# Nanobody design against a family I36 peptidase inhibitor

The target is a peptidase inhibitor of family I36 from Spongiactinospora rosea, possibly a single domain of the protein.

Target sequence: MRSTMKRAGLVAAALVAGLLTFPGTPNAFGGDCTHFGSPGYAQVYTDTTYGGDCFEWLNGHYNAALPSYVRYKVSSLRSWASKPGETVFLHSNRDGLTFQVVAGEAWAAVPGWFNDKADFAG

Starting nanobody, numbered sequentially along the chain: QVQLVESGGGLVQAGDSLRLSCAASGRTSSLTVMGWFRQAPGKERERVASINLRRGRTDYADSVKGRFTISRDNAKRTLYLQMNTLKPEDTAVYYCAAKSRTSTIYWGQGTQVTVSS

The two are predicted to dock like this:
């Protein structure tokens, strides 16, 4: 089932973001980090100081569970604003927590009450 | 600590293909993302294509989707950009870039691609 996102890509492939859930739940607006700091993107990391594995999404266009390689492991975050006042949300649906970040902020360590808690972005 | 050296640029006709290469040396084990950027005269540098080195996801600017393909050869520590169906608007200096785990960005010297009609 690993049709490449390139095809859509991917259509008849047809098939995916909105269609199947997957490790890493990738879609056109979120997936393994490929951006170098693009406006409107947020990136989460499994180690502090932006280390470890990295998952990214375009804020406002992604609303889904984090993939297993970062779920419950998020320790740092970077974000880039596309407009003033934009807000980025991370959630721990398991624990009923929300971490709200102003886009453009970078957190070399997320607050202790939220560290290693995130399971959902959006 | 990481050096990037591009090659493969040149002058070609519209519709032609070119393949750019970027050789990486130094502490390349810390790299997490590599990509190609380009800068045309009078314009800002823009990302053309990039690849996540750990998991292989690729991403392309809309202007090159379907025509350009990024790939890599892990054994040679080399990043490639296959550019097909070139257009005059693809004329630019193309730069290889790599991002480290600590978010340091390394840049190559650039290679000129010129597409004439």
């Amino acid at each position: 089932m690993r049709s490449t996102m390139k095809r859509a890509g991917l259509v008849a492939a047809a098939l995916v973001a909105g269609l199947l859930t997957f490790p890493g739940t990738p879609n056109a607006f979120g997936g393994d980090c490929t951006h170098f700091g693009s406006p409107g993107y947020a990136q989460v990391y499994t180690d502090t100081t932006y280390g470890g594995d990295c998952f990214e999404w375009l804020n406002g266009h992604y609303n889904a569970a984090l993939p297993s390689y970062v779920r419950y492991k998020v320790s740092s975050l970077r974000s880039w604003a596309s407009k003033p006042g934009e807000t980025v949300f991370l959630h721990s649906n398991r624990d009923g927590l929300t971490f709200q970040v102003v886009a453009g902020e970078a957190w070399a360590a997320v607050p202790g009450w939220f560290n290693d808690k995130a399971d959902f972005a959006g | 600590q990481v050096q990037l050296v591009e090659s493969g640029g040149g002058l070609v006709q519209a519709g032609d293909s070119l393949r750019l290469s970027c050789a990486a040396s130094g502490r390349t084990s810390s790299l997490t993302v590599m990509g190609w950027f380009r800068q045309a005269p009078g314009k800002e540098r823009e990302r053309v294509a990039s690849i996540n080195l750990r998991r292989g996801r690729t991403d392309y600017a809309d202007s090159v989707k379907g025509r350009f393909t990024i790939s890599r050869d892990n054994a040679k520590r080399t990043l490639y950009l296959q550019m097909n169906t070139l257009k005059p608007e693809d004329t630019a200096v193309y730069y290889c870039a790599a991002k480290s785990r600590t978010s340091t960005i390394y840049w190559g010297q650039g290679t000129q691609v010129t597409v004439s009609s």

Every structure and binding effect described here is computed, not measured.

## The binder's loops and the target's Thr34 and Phe36

Problem: Does R55M/I105A improve predicted binding to the target?

Solution: No, it makes predicted binding far worse, and the parent sequence stays. In the parent, the binder's CDR2 residue Arg55 rests against the target's Asp32 and Tyr69, while Ile105 in CDR3 meets the target's Phe36. Methionine removes a positive charge beside an aspartate, and alanine offers the aromatic ring less surface. Either could matter, but the variant has no reliable pose to inspect.

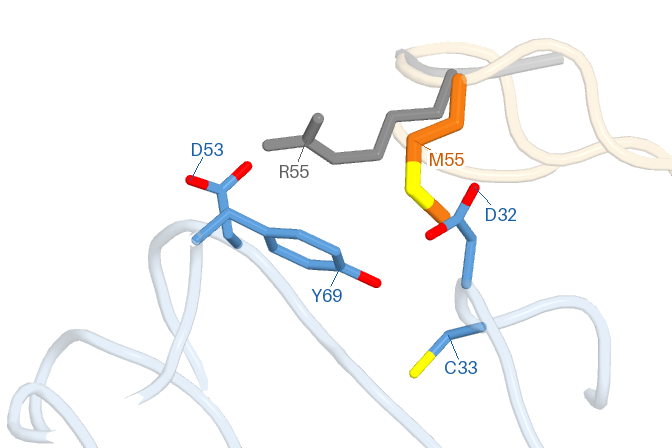
R55M laid onto the parent's pose near the target's Asp32 and Tyr69, with the old side chain gray, the new one orange and target residues blue. Throughout, dashed lines are the polar contacts of just the one model drawn; some don't hold up in repeat predictions, and the text doesn't count them.

Problem: Should the S103P variant be expected to bind worse than the parent sequence?

Solution: Yes, worse, so it is set aside. The binder's Ser103, in CDR3, only grazes the target's Tyr50 and Arg78. Proline lies against Arg78, but over in CDR2 the binder's Arg57 loses its salt bridge to the target's Glu56. Proline restricts the backbone, so it may shift how the binder sits in this particular sequence.

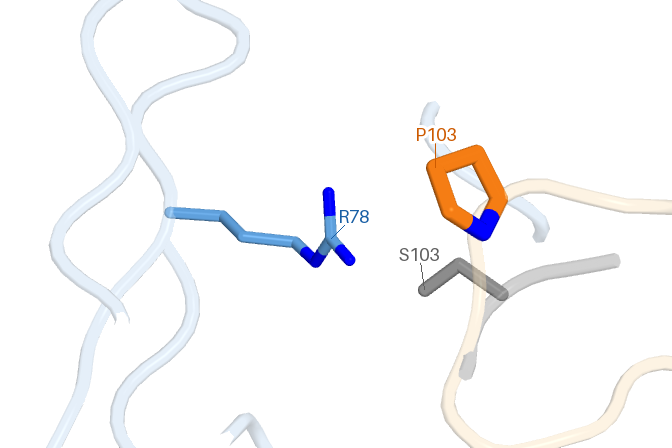
S103P beside the target's Arg78, with the old binder laid onto the new pose.

Problem: G35S/A97L would impair predicted recognition of the target. True?

Solution: True, and severely, so the parent stays. The binder's Gly35 in CDR1 skims the target's Phe36, and Ala97 in CDR3 sits against the same ring. The variant yields no dependable pose. Both mutations add bulk, which suggests that these small residues leave room for the phenylalanine, though neither is tested alone.

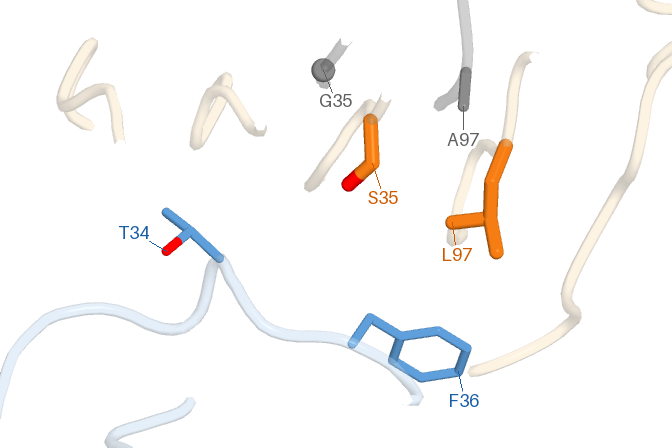
G35S/A97L near the target's Thr34 and Phe36.

Problem: Does S50R/N52Q strengthen predicted binding?

Solution: No, it is predicted to weaken binding greatly and is dropped. In the binder's CDR2, Ser50 touches the target's Thr34 and hydrogen-bonds to its backbone, while Asn52 touches the target's Asp32 and bonds to the backbone of Cys33. Such bonds demand precise distances. The longer arginine and glutamine may not fit, although without a trustworthy pose this remains an inference.

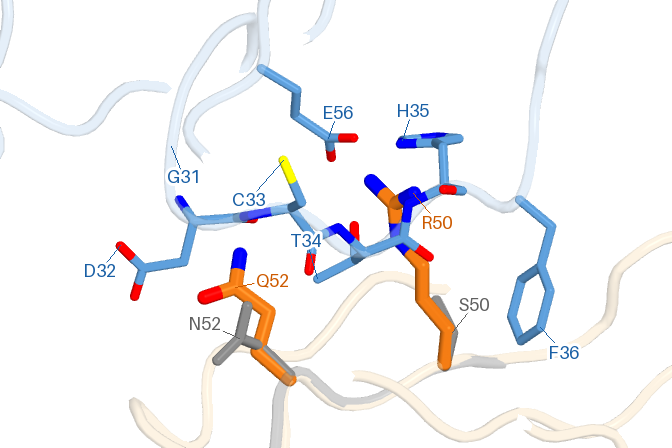
S50R/N52Q laid onto the parent's pose near the target's Asp32, Cys33 and Thr34.

Problem: Would we expect S103H to bind less well than the parent sequence?

Solution: Yes, less well, and serine stays. Where the binder's Ser103 makes only glancing contact, histidine lies against the target's Tyr50, Arg78 and Trp80. The binder's Lys99 also gains a hydrogen bond to the backbone of the target's His35. These gains do not explain the result, and they show that a busier interface need not rank higher.

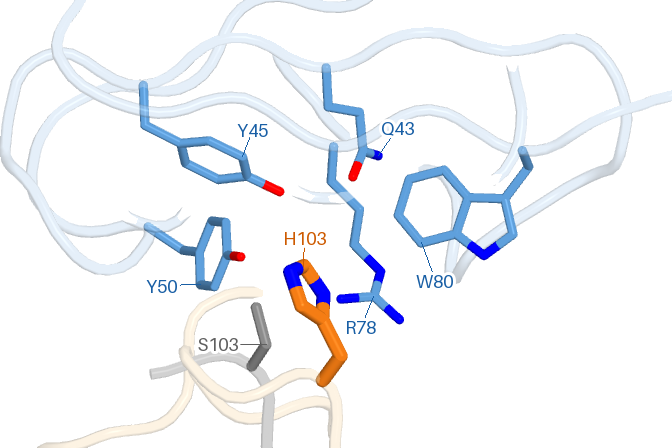
S103H among the target's Tyr50, Arg78 and Trp80.

## CDR2 and the target's Asp32 and Asp53

Problem: R57F/R101S would harm predicted recognition. True?

Solution: True, it does great harm and is not kept. The binder's Arg57 touches the target's Gly31, Asp32 and Thr34, bonds to the Asp32 backbone and pairs with Glu56. Arg101, in the binder's CDR3, touches the target's Gly51. Phenylalanine cannot form those polar bonds and serine has little reach, but no convincing pose emerges, and the two effects cannot be separated.

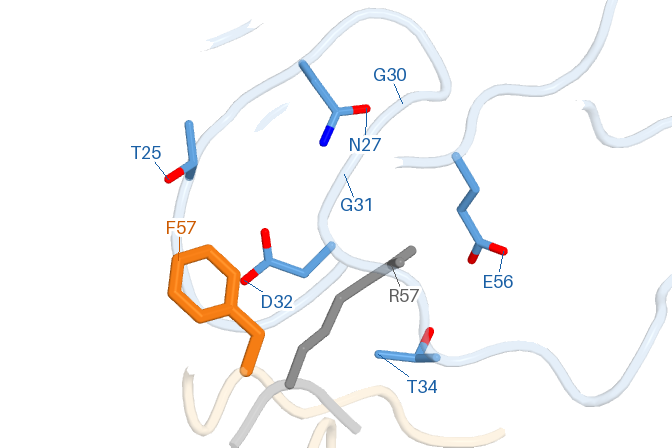
R57F near the target's Gly31, Asp32, Thr34 and Glu56.

Problem: Is R54Y/R57Y predicted to improve binding?

Solution: No, predicted binding is worse, so both arginines remain. The binder's Arg54 forms a salt bridge with the target's Asp53, whereas Tyr54 merely touches the target's Gly52. At binder position 57, tyrosine retains only contact with the target's Asp32. The binder's Arg101 picks up the target's Tyr50, but its Arg47 loses a hydrogen bond to the target's His35 and its Asn52 leaves Asp32. Aromatic rings seem a poor match for this acidic patch.

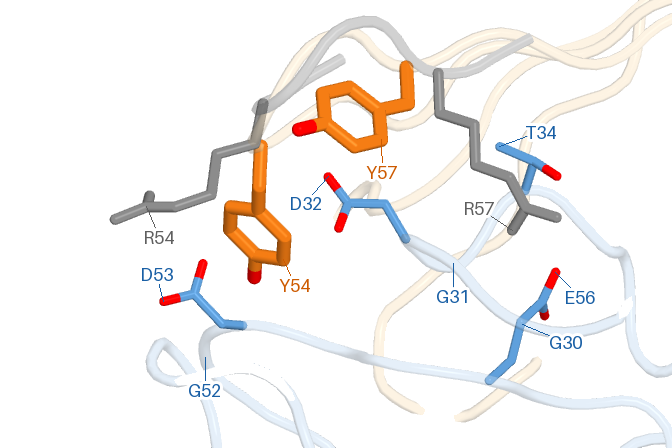
R54Y/R57Y near the target's Asp32, Gly52, Asp53 and Glu56.

Problem: Should R55I/T58I come out below the parent sequence in predicted binding?

Solution: Yes, far below, and it is discarded with no credible pose. Isoleucine replaces both the binder's Arg55, beside the target's Asp32 and Tyr69, and its Thr58, which just brushes the target's Thr34. As with R55M/I105A, a nonpolar residue at 55 accompanies a large loss. That suggests the charge matters, though each case includes another mutation.

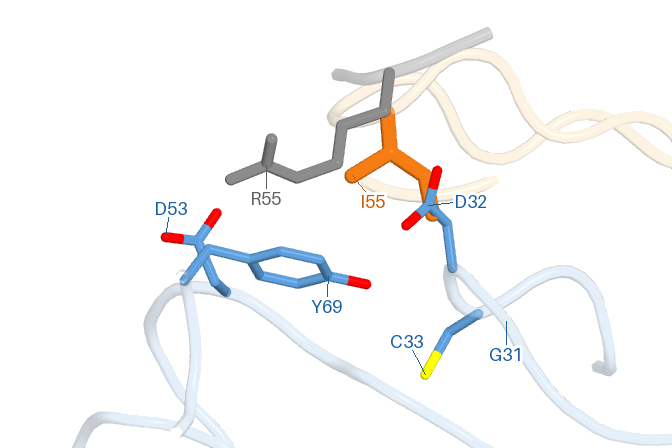
R55I laid onto the parent's pose near the target's Asp32, Asp53 and Tyr69.

Problem: S30D/T32P/R57S would impair predicted recognition. True?

Solution: Not true; predicted recognition improves, and this variant becomes the parent sequence. Binder positions 30 and 32, in CDR1, make no lasting target contact before or after. Ser57 gives up the arginine's wider contacts, including the Glu56 salt bridge, but touches and hydrogen-bonds to the target's Asp32. The binder's Arg54 gains a bond to the target's Gly52 backbone, and its Arg101 gains bonds to the backbone of the target's Thr48 and Thr49.

The Glu56 bridge is evidently dispensable here. A small polar residue at 57 may let the binder settle differently, and proline may stiffen CDR1, but no single mutation can take the credit.

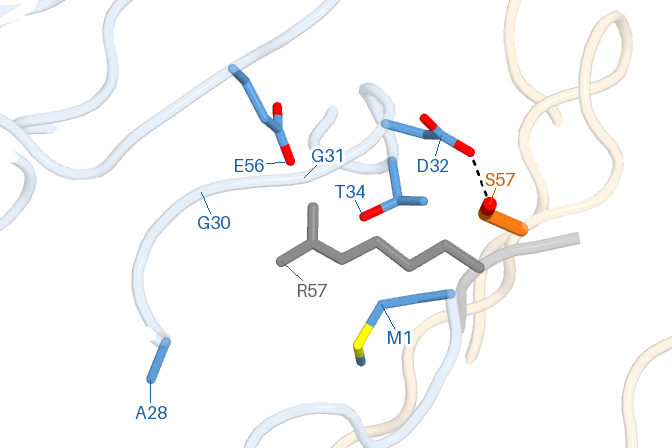
R57S near the target's Gly31, Asp32, Thr34 and Glu56.

## CDR1, CDR3 and the target's Arg78

Problem: Does S29F improve predicted binding?

Solution: No, it is roughly neutral, and the parent stays. Neither serine nor phenylalanine at this CDR1 position of the binder keeps contact with the target. The added hydrophobic surface apparently has nothing to meet.

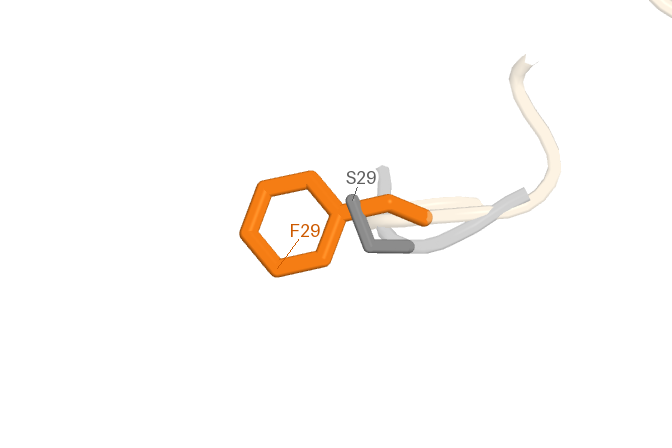
S29F, with no target residue close enough to be drawn.

Problem: Is K99L/T102S expected to bind worse than the parent sequence?

Solution: No, it should bind better, and both CDR3 mutations are carried forward. The binder's Lys99 lies against the target's Phe36 but puts a positive charge near the target's Arg78. Leucine touches both without that repulsion. Binder position 102 only skims Arg78, as threonine or serine. The binder also gains a hydrogen bond from its Ser100 backbone to Arg78, while its Val33 meets the target's Cys33 and its Arg54 rests on the target's Asp53. Relief of repulsion is a plausible cause, though T102S may contribute.

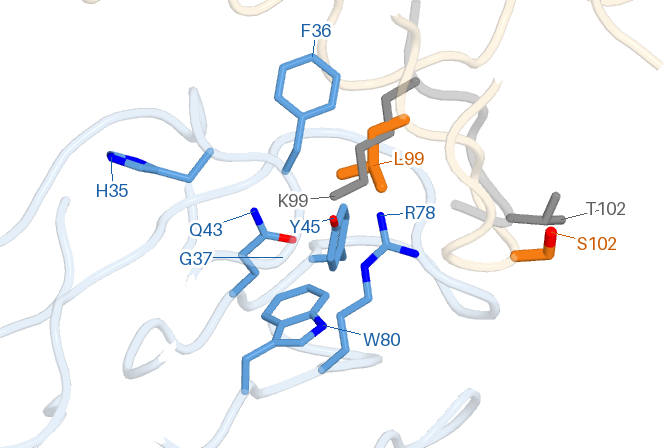
K99L/T102S near the target's Phe36 and Arg78.

Problem: In the present parent sequence, S103P would impair predicted recognition. True?

Solution: Not true; predicted recognition improves, and the proline is kept. The binder's Ser103 now touches and hydrogen-bonds to the target's Arg78, whereas proline makes no persistent target contact. A backbone hydrogen bond to Arg78 moves from the binder's Arg101 to its Ser102, and the binder's Pro32 comes against the target's Tyr45.

The same mutation ranks worse in the starting sequence, so its effect depends on context. Proline may favor a loop shape that only pays off with the intervening mutations.

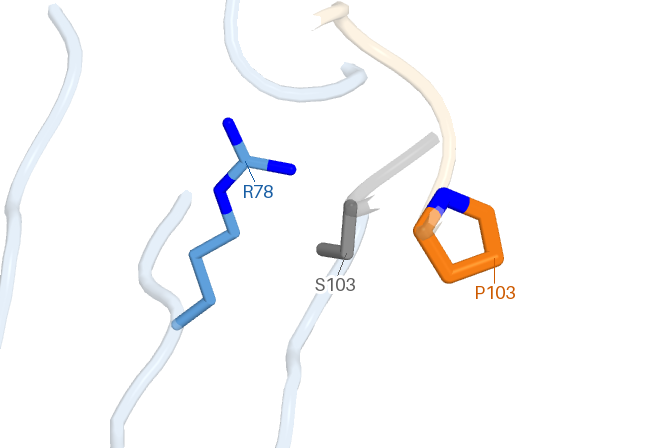
S103P with the target's Arg78.

## The surroundings of the target's Phe36

Problem: Does V33I/G35Y improve predicted binding?

Solution: No, it makes predicted binding much worse and is dropped. The binder's Val33 nestles against the target's Cys33, Thr34 and Phe36, with the binder's Gly35 at the edge of that ring. No reliable pose is found. As with G35S/A97L, crowding around Phe36 is a reasonable guess, since both residues grow.

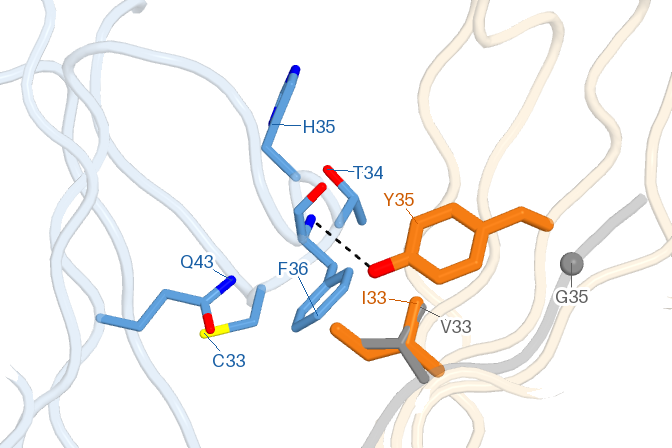
V33I/G35Y near the target's Cys33, Thr34 and Phe36.

Problem: Should R55M/S57N/L99W be expected to bind worse than the parent sequence?

Solution: Yes, far worse, so the parent stands. The binder's Arg55 touches the target's Tyr69 and now forms a salt bridge with the target's Asp32, to which the binder's Ser57 also bonds. The binder's Leu99 adjoins the target's Phe36. Methionine cannot make the bridge, asparagine alters the bonding geometry, and tryptophan may be too large. The pose is too uncertain to distinguish these explanations.

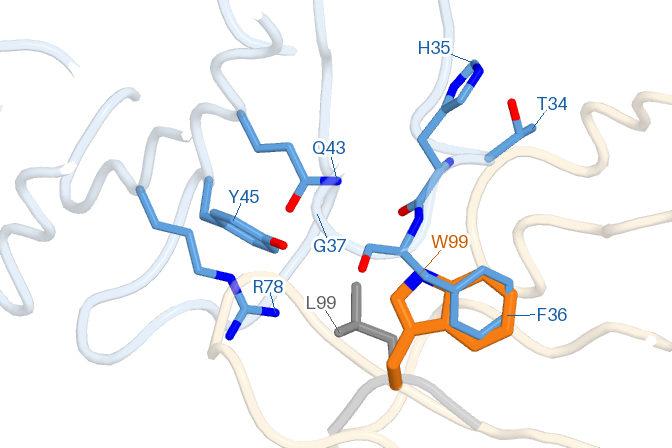
L99W laid onto the parent's pose near the target's Phe36, Tyr45 and Arg78.

Problem: L99E would weaken predicted recognition. True?

Solution: True, by a wide margin, so leucine stays. Like leucine, the binder's Glu99 touches the target's Phe36, and it adds a salt bridge to the target's Arg78. The binder's Ser50 also reaches Phe36. Yet the binder's Pro32, Arg47 and Arg101 lose contact with the target's Tyr45, Phe36 and Tyr50, respectively. Burying a charge beside an aromatic ring probably costs more than the bridge returns.

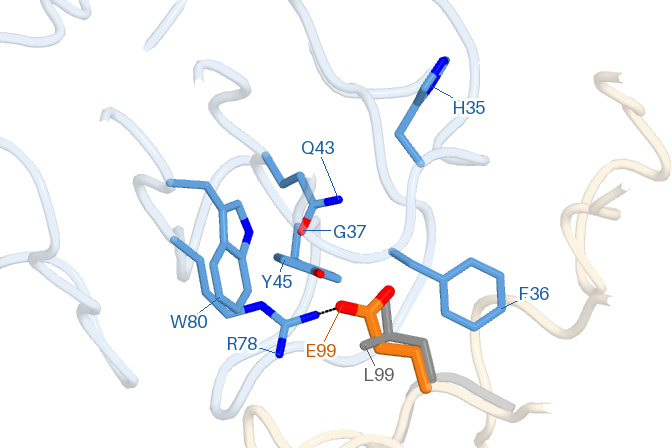
L99E near the target's Phe36, Tyr45 and Arg78.

Problem: Does V33L/M34A/R54Y raise predicted affinity?

Solution: No, predicted affinity falls sharply, and the variant is set aside. The binder's Leu33 keeps valine's contacts, and its position 34 still only brushes the target's Phe36. Tyr54 stays against the target's Gly52 and Asp53 but loses arginine's hydrogen bond and salt bridge. The binder's Arg55 gains a bridge to Asp53 and its Leu99 reaches the target's Trp80, while its Arg47 shifts from Phe36 to the target's His35. The binder's Pro32 and Asn52 lose the target's Tyr45 and Asp32, respectively.

The missing Arg54 bonds may explain the drop, but M34A could also hollow out the nanobody's core.

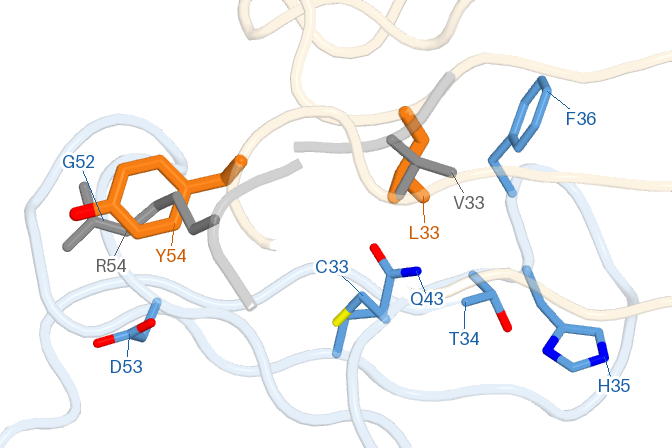
V33L/R54Y near the target's Cys33, Phe36, Gly52 and Asp53.

Problem: Would we expect L99R to bind worse than the parent sequence?

Solution: Yes, worse, and leucine is retained. The binder's Arg99 still touches the target's Phe36 and adds a hydrogen bond to the target's Tyr45, but it returns a positive charge to the vicinity of the target's Arg78. The binder's Arg101 gains a backbone bond to Arg78, while its Pro32, Val33 and Arg47 lose the target's Tyr45, Cys33 and Phe36, respectively. Since both glutamate and arginine rank below leucine, this site seems to prefer no charge at all.

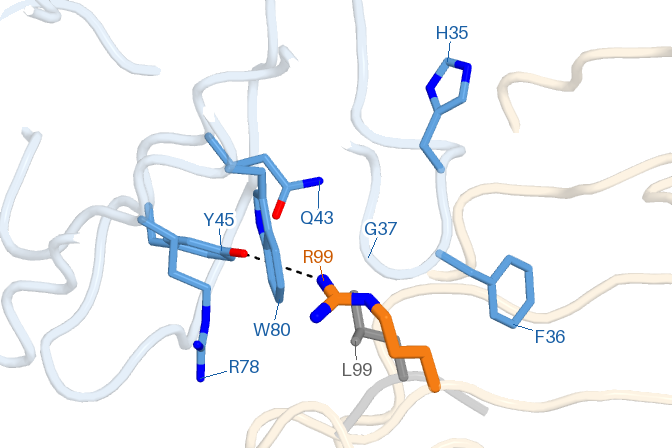
L99R near the target's Phe36, Tyr45 and Arg78.

## What the target wants from a binder

The best design carries S30D/T32P/R57S/K99L/T102S/S103P. It is predicted to bind far better than the starting nanobody, with a confidently modelled interface.

Final sequence: QVQLVESGGGLVQAGDSLRLSCAASGRTSDLPVMGWFRQAPGKERERVASINLRRGSTDYADSVKGRFTISRDNAKRTLYLQMNTLKPEDTAVYYCAALSRSPTIYWGQGTQVTVSS

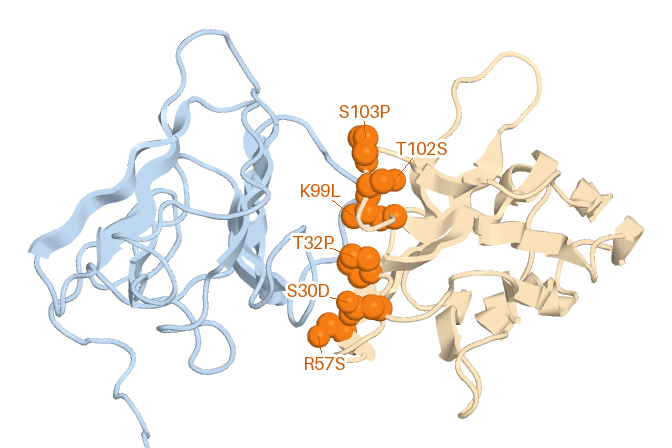
The whole final complex, with the target pale blue, the binder pale orange and side chains that differ from the start as orange spheres.

The predictions favor a close, largely nonpolar fit around the target's Phe36, supplied by the binder's Val33, Phe37, Arg47, Ala97, Leu99 and Ile105. Position 99 does best as leucine, uncharged and moderate in size. Variants that enlarge positions 33, 35 or 97 all fare far worse, though each carries several mutations.

In the binder's CDR2, the predictions favor short polar residues and paired charges. Ser50 and Asn52 bond to the backbone of the target's Thr34 and Cys33, Ser57 bonds to its Asp32, and Arg54 and Arg55 pair with its Asp53 and Asp32.

In the binder's CDR3, the backbone of Ser100 and Ser102 holds the target's Arg78, while Arg101 reaches the target's loop from Thr48 to Gly51. Pro103 helps only in the later sequence, probably by shaping CDR3, and the binder's Pro32 adds contact with the target's Tyr45.

The predictions argue against a charge of either sign at binder position 99, extra bulk around the target's Phe36, longer side chains at binder positions 50 and 52, and nonpolar or aromatic replacements for the binder's Arg54 and Arg55.